# A nanobody against NrdH-redoxin from Salinicoccus

## How the starting design sat

Our target was NrdH-redoxin from Salinicoccus, and our binder was a nanobody. Every structure and outcome I describe was predicted by a model, and none was measured.

The target sequence: MNKKVNVVVWEKQDCPYCEEVKRYLTDNGFEYRTVDISRHEALREVLLIKYGVDDVPVVEIGFGNRFDAVTEMGIPKLEKTIRHYRMSN

The starting nanobody: EVQLQASGGGFVQPGGSLRLSCAASGYTLSGDVMGWFRQAPGKEREFVSAIGAGNSTATYYADSVKGRFTISRDNSKNTVYLQMNSLRAEDTATYYCAPLNGELVWLILYDPDYWGQGTQVTVSS

Predicted structure:
Amino acid sequence: MNKKVNVVVWEKQDCPYCEEVKRYLTDNGFEYRTVDISRHEALREVLLIKYGVDDVPVVEIGFGNRFDAVTEMGIPKLEKTIRHYRMSN
Amino acid sequence: EVQLQASGGGFVQPGGSLRLSCAASGYTLSGDVMGWFRQAPGKEREFVSAIGAGNSTATYYADSVKGRFTISRDNSKNTVYLQMNSLRAEDTATYYCAPLNGELVWLILYDPDYWGQGTQVTVSS
Repeated sequence: MNKKVNVVVWEKQDCPYCEEVKRYLTDNGFEYRTVDISRHEALREVLLIKYGVDDVPVVEIGFGNRFDAVTEMGIPKLEKTIRHYRMSN
Repeated sequence: EVQLQASGGGFVQPGGSLRLSCAASGYTLSGDVMGWFRQAPGKEREFVSAIGAGNSTATYYADSVKGRFTISRDNSKNTVYLQMNSLRAEDTATYYCAPLNGELVWLILYDPDYWGQGTQVTVSS
């Protein structure tokens, strides 16, 4: 069974760090989906309930319905988490 | 894959009450933050309520339903409920439930075919 890693970027409008995160993912060969909380402000509450944060970007990475989340600023933290999910894992 | 079944809808007069249920087969709901969404004809899908995972008491309600709707879960029945009181015409919609991870939230927002039927709530005199 070939498992495809699922990457979701929670983002908002006018967010340079969100763009930096997306560029990193593209450059490293990860497909991803986005959830734009600027159009769906109530979904910010999901981040609060689940991860204790109310701002973006938040990157969810996982297989199926099980995800790790990167909520801290910084590409090095994203890289550390996502390497668990690279194809050679 | 995950199969979620929302049920309990129906016709009700303004001021009435309904209790919706969200159950899963082959999937344990207690480990996830769970949410309710609704969609009226011609409108975008709206986030209505959420409840935290496990023993969490954290909840969220949209302003339009706060004070009237109560979300709860019964982990022994692998079920999440939405108690809807003081129903109004504007609550008329199809209601959907989902675990709130980013993939499923994305599907809720952007893939209308993913969710199947939902459960219809119609509030009219």

Numbering runs sequentially along each chain, without an antibody scheme.

The nanobody lay against a helical stretch of the target, from A42 to K50, using framework residues F47 and Y60, V33 of CDR1 and A58 of CDR2. Its Y27 reached the target's loop residue N65. CDR3 spanned the helix and the neighbouring strands: L100 and L109 met the helix, V105 lay between helix and strands, and N101, G102, E103 and W106 faced the strands.

Each trial edited the best design so far, which I'll call the reference, and was compared with it.

## CDR3 and the flanking loops

Trial 1 combined L100R and N101Y. The binder's L100 had rested on target V46, with a backbone hydrogen bond to K50, while N101 lay against target F67. The variant's predicted grip loosened sharply, and no reliable pose emerged. Arginine may have been unwelcome beside a greasy valine and a positive lysine, though the bulkier tyrosine could also have contributed.

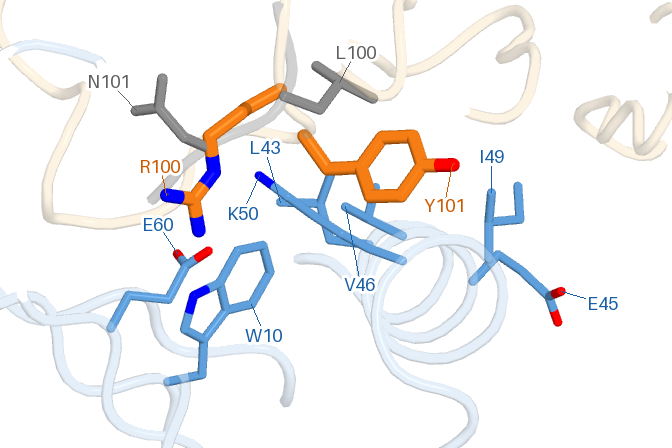
L100R and N101Y overlaid on the reference pose near target V46, K50 and E60, with old side chains gray, new ones orange and target residues blue. Here and below, any dashes link polar atoms that lie close in one sampled model; the text follows the consensus of the predictions, so the two can differ.

Trial 2 paired Y27L with G102A. Y27 had touched and hydrogen-bonded to target N65, and the backbone of G102 had bonded to target E60. Introduced together, the edits impaired predicted binding, leaving the pose uncertain. Glycine allows backbone angles that other residues resist, so even a methyl group might have disturbed that bond.

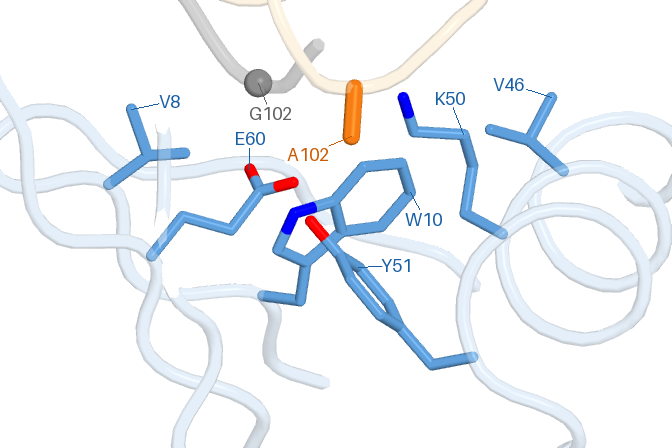
G102A among target V8, W10, K50 and E60.

Trial 3 made N101S and G102L, at the residues that met target F67 and E60. For this pair, computed binding was down against the reference. Without a dependable pose I can only infer that leucine crowded the glycine's place, or that serine covered less of F67.

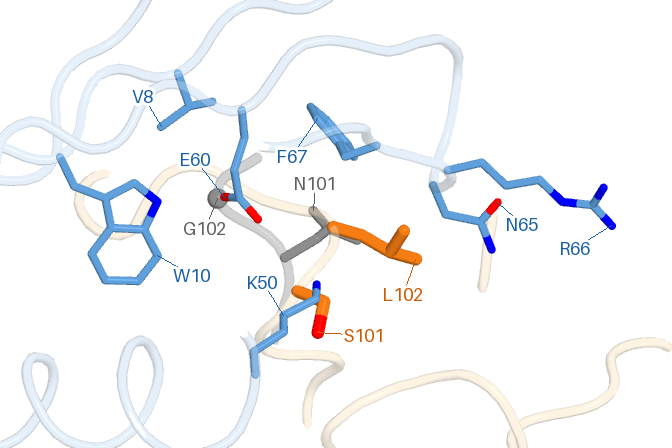
N101S and G102L overlaid on the reference pose near target W10, E60 and F67.

Trial 4 brought in T59R and L100W. T59, in CDR2, had only grazed target I49, while L100 sat on V46. With these introduced, predicted affinity fell, and the model could not place the binder with confidence. Tryptophan is hydrophobic too, so shape may have mattered at position 100, although the arginine remained a suspect.

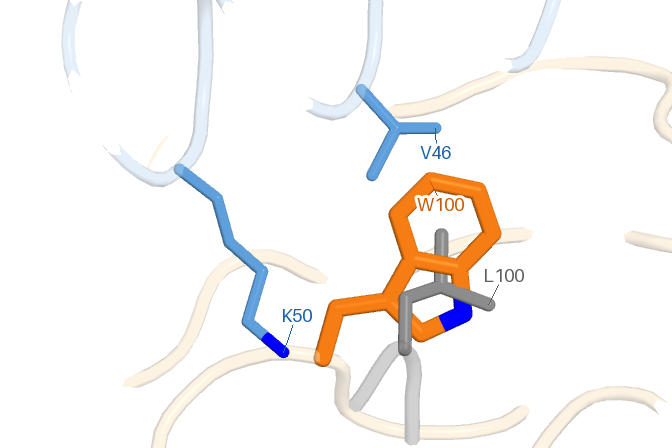
L100W beside target V46 and K50.

Trial 5 joined A50Y to W106A. The binder's A50 had brushed target I49; W106 had lain against target R33 and hydrogen-bonded to the backbone of T34. The changes decreased modelled affinity and gave no trustworthy pose. Alanine probably could not replace a broad ring against arginine, and tyrosine may have needed more room than position 50 offered.

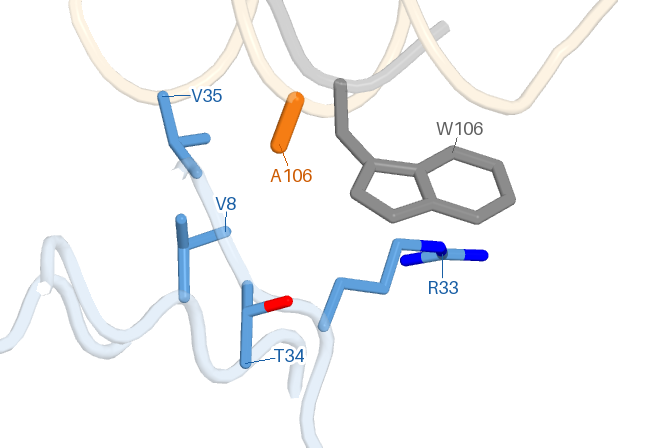
W106A near target V8, R33, T34 and V35.

## CDR3 between helix and strands

Trial 6 introduced L100E and W106E, replacing the side chains on target V46 and R33. The way I see it, this was a large predicted loss. No convincing pose formed. Glutamates might seem natural partners for target K50 and R33, but any attraction apparently failed to repay the lost hydrophobic packing.

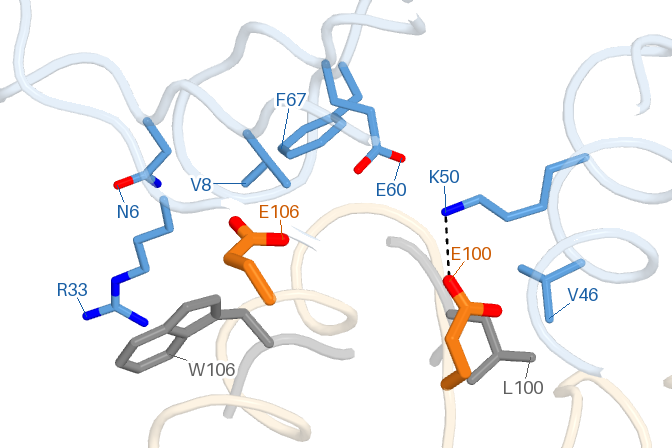
L100E and W106E with target R33, V46 and K50.

Trial 7 tried V105F and W106P. V105 had nestled among target W10, V35 and L43, next to W106 on R33. The modelled grip became much looser, and the pose was unresolved. Phenylalanine may have overfilled the pocket, while proline both removed a ring and constrained the backbone.

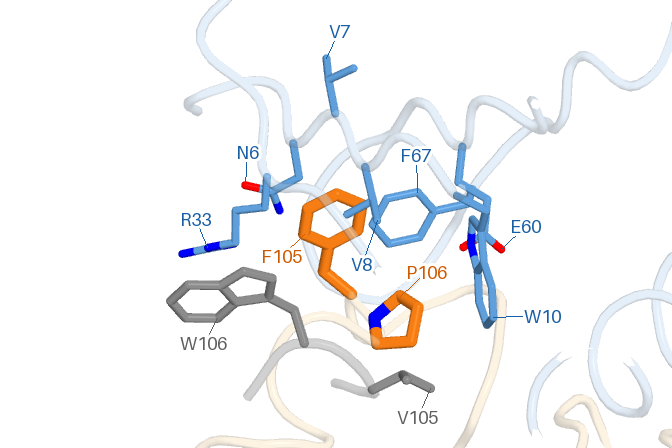
V105F and W106P overlaid on the reference pose near target V8, W10 and R33.

Trial 8 combined L100Q and L109R. The first leucine had covered target V46, and the second had touched target H40 and L43. In this binder, the pair badly impaired predicted binding. There were no reliable new contacts to read, but putting polar groups against the helix's hydrophobic face was plausibly costly.

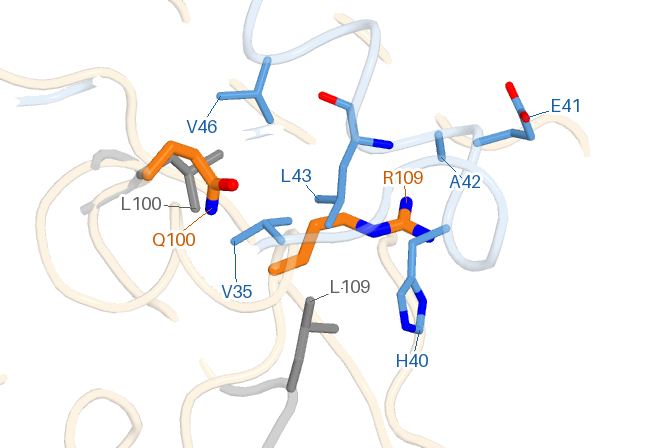
L100Q and L109R overlaid on the reference pose near target H40, L43 and V46.

Trial 9 paired L100Y with Y110T. Besides the leucine on target V46, this replaced a tyrosine that skimmed target T34, D36 and H40. Computed binding was far down against the reference, with no settled pose. I suspect an aromatic ring fitted poorly at position 100, though Y110 may have mattered more than its light contacts suggested.

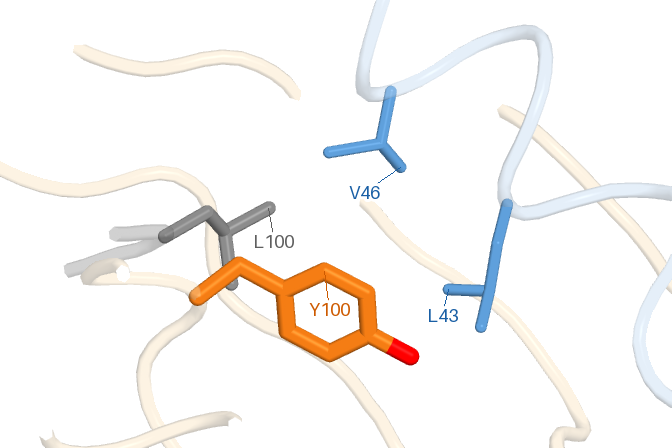
L100Y beside target L43 and V46.

## CDR1 and CDR2

Trial 10 made Y27I and G52S. Y27 had bonded to target N65, and G52 had sat just within reach of target I49. With both introduced, predicted affinity dropped. The pose was too uncertain to explain why; the branched isoleucine or the loss of a flexible glycine could have been responsible.

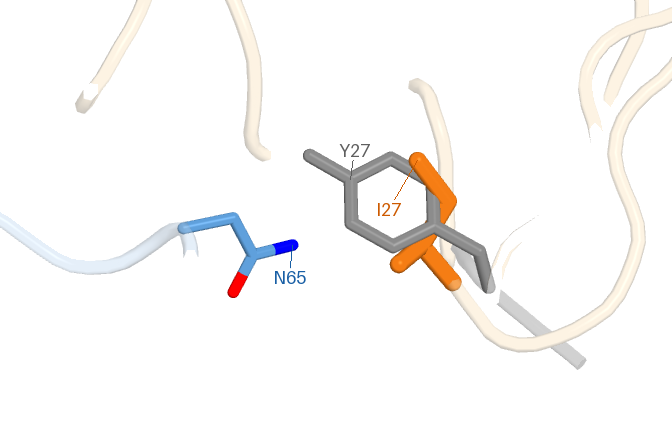
Y27I overlaid on the reference pose beside target N65.

Trial 11 combined Y27L, at the contact with target N65, and T59N, at the edge of target I49. These changes left modelled affinity about the same, so the reference stayed. L27 only grazed N65, and N59 only grazed I49. Elsewhere, binder E103 gained packing on target N6, while L109 lost it on target L43. The tyrosine's hydrogen bond therefore seemed dispensable here, which pointed toward G102A as the likelier problem in trial 2.

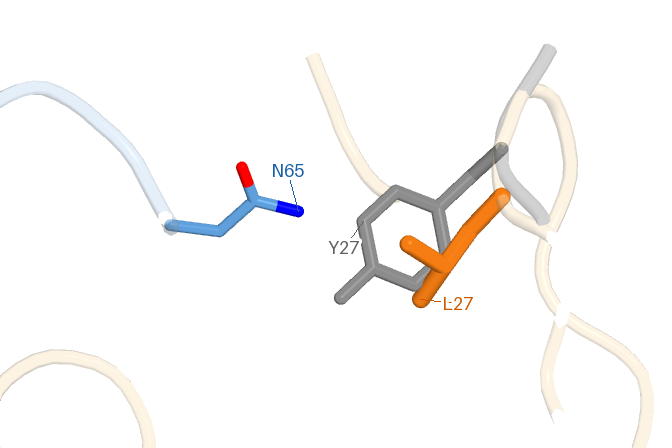
Y27L beside target N65.

## The middle of CDR3 and its neighbours

Trial 12, still on the starting design, introduced L104Q and V105I. L104 had made no lasting target contact, while V105 touched target W10, V35 and L43. As I read the prediction, this was a gain for binding, and the variant became the reference. I105 kept all those partners and also reached target V46; Q104 stayed clear of the target. The extra carbon probably filled the pocket better, although neither edit was tested alone.

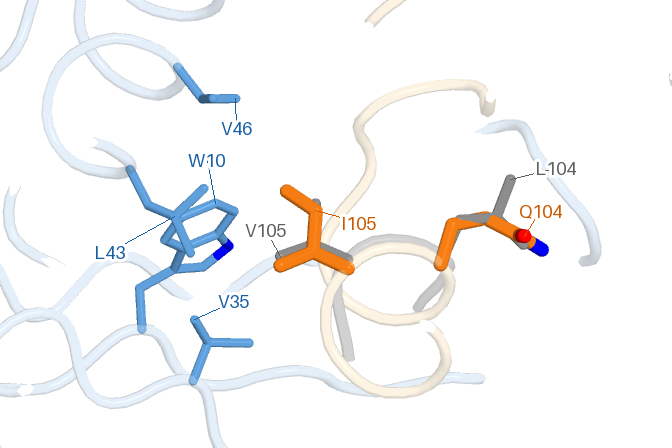
L104Q and V105I with target W10, V35, L43 and V46.

Trial 13 added L100K and Y110F to that reference. L100 still sat on target V46, and Y110 lightly touched target T34 and H40. The predicted grip loosened greatly, with no credible pose. Since phenylalanine removed only a hydroxyl, I lean toward blaming the lysine, whose charge would have been near target K50.

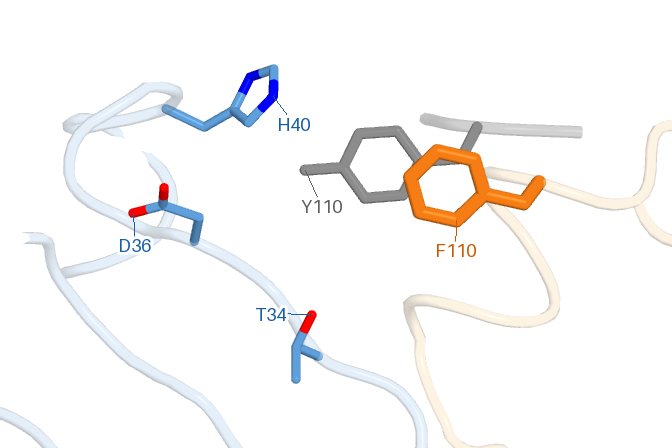
Y110F overlaid on the reference pose near target T34, D36 and H40.

Trial 14 tried L100D and E103G. Alongside the leucine on target V46, this changed a glutamate that hydrogen-bonded to target N6 and formed a salt bridge with R33. Together they severely impaired computed binding, and the binder had no clear placement. Aspartate probably suited the valine poorly, while glycine left no side chain to cover the strands.

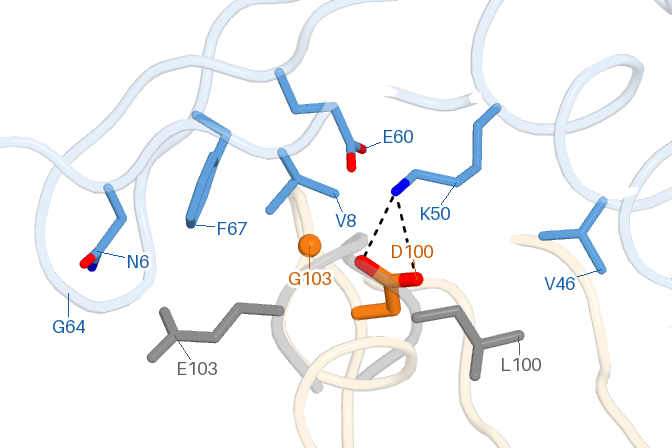
L100D and E103G near target N6, V8, V46 and K50.

Trial 15 paired G102D with W106I, at the backbone bond to target E60 and the ring on target R33. Predicted binding was sharply down against the reference. No firm pose resulted, but aspartate would have brought negative charge close to E60, and isoleucine lacked a flat face for the arginine.

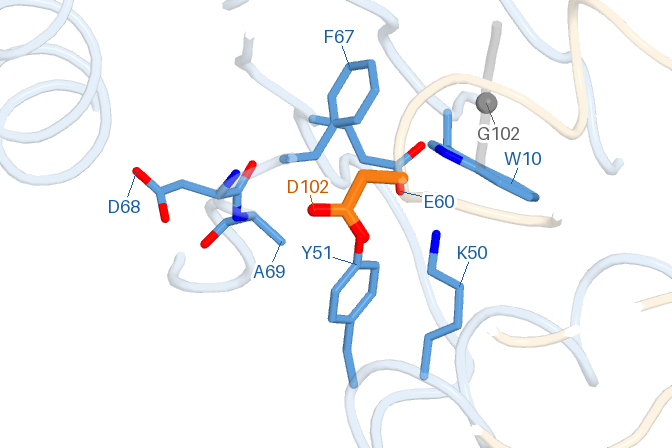
G102D overlaid on the reference pose near target W10, K50, E60 and F67.

Trial 16 made L100Q and I105M. Both old residues had touched target V46, and I105 also met W10, V35 and L43. With these edits, modelled affinity fell steeply and the pose became unreliable. Glutamine at position 100 had already appeared in a large loss, so I could not tell whether the more flexible methionine did any harm itself.

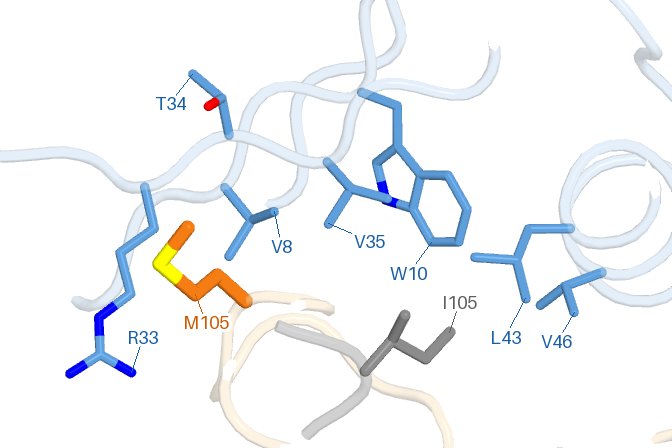
I105M overlaid on the reference pose among target W10, V35, L43 and V46.

## The strand face and the nearby loops

Trial 17 combined G31N and E103W. G31, in CDR1, had brushed target R66, while E103 held its polar links to target N6 and R33. The changes greatly increased predicted affinity, and this variant became the reference, retaining L104Q and V105I. W103 spread across target N6, V8, R33 and F67, whereas N31 made no persistent contact. The tryptophan was the likely contributor, though it was not isolated. An exposed salt bridge competes with water, and covering V8 and F67 with a broad ring may have been worth more.

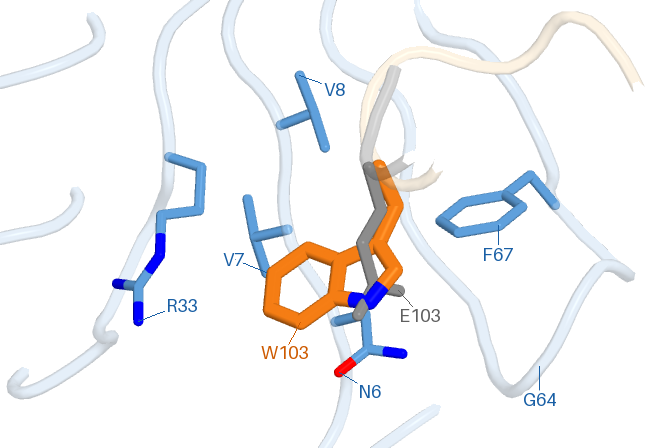
E103W with target N6, V8, R33 and F67.

Trial 18 applied G52E and G102L to this reference. G52 had lain at the fringe of target I49, and G102 still bonded through its backbone to target E60. To my eye, the prediction was a heavy loss for binding, with no assured pose. Like the other replacements at position 102, leucine may have demanded space or a backbone shape that was unavailable, though glutamate beside I49 could have added to the cost.

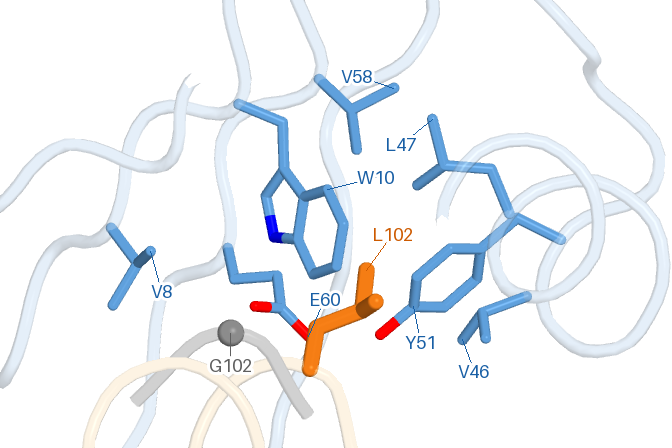
G102L among target V8, W10, V46 and E60.

## What this target wants

The best design came from trial 17 and carried G31N, E103W, L104Q and V105I: EVQLQASGGGFVQPGGSLRLSCAASGYTLSNDVMGWFRQAPGKEREFVSAIGAGNSTATYYADSVKGRFTISRDNSKNTVYLQMNSLRAEDTATYYCAPLNGWQIWLILYDPDYWGQGTQVTVSS

Its predicted binding was far better than the start's, although the modelled interface was only moderately confident.

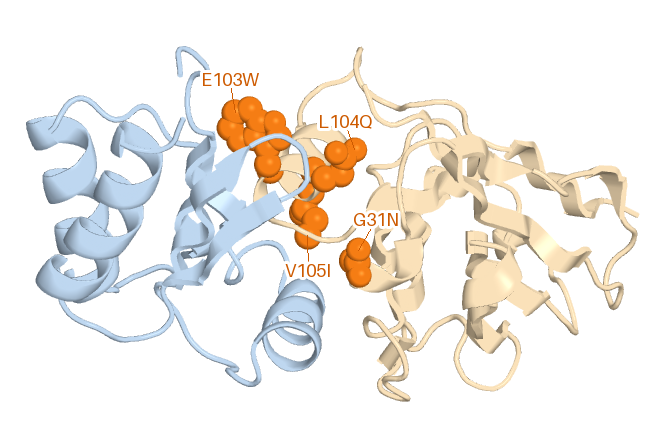
The whole final complex, with the target pale blue, the binder pale orange and side chains that differ from the start shown as orange spheres.

The predictions favored a hydrophobic CDR3 bridging the target's helix and strands. That meant leucine at binder position 100 on target V46, isoleucine at 105 among W10, V35, L43 and V46, and tryptophan at 103 across N6, V8, R33 and F67. They also favored keeping glycine at 102, with its backbone bond to target E60, and tryptophan at 106 against R33.

Around that core, the binder's V33, F37, F47, A58 and Y60 lay along the helix, although no trial changed them. Binder N101 hydrogen-bonded to target N65 and touched F67, while L109 and Y110 met target H40. Position 27 looked more forgiving, accepting leucine in one pairing.

The predictions disfavored charged, polar or aromatic replacements for L100, any side chain tried at 102, and loss of the ring at 106. Because every edit came with a partner, those preferences remain inferences. Taken together, they favored well-fitted nonpolar surface over added charge, even beside the target's charged residues.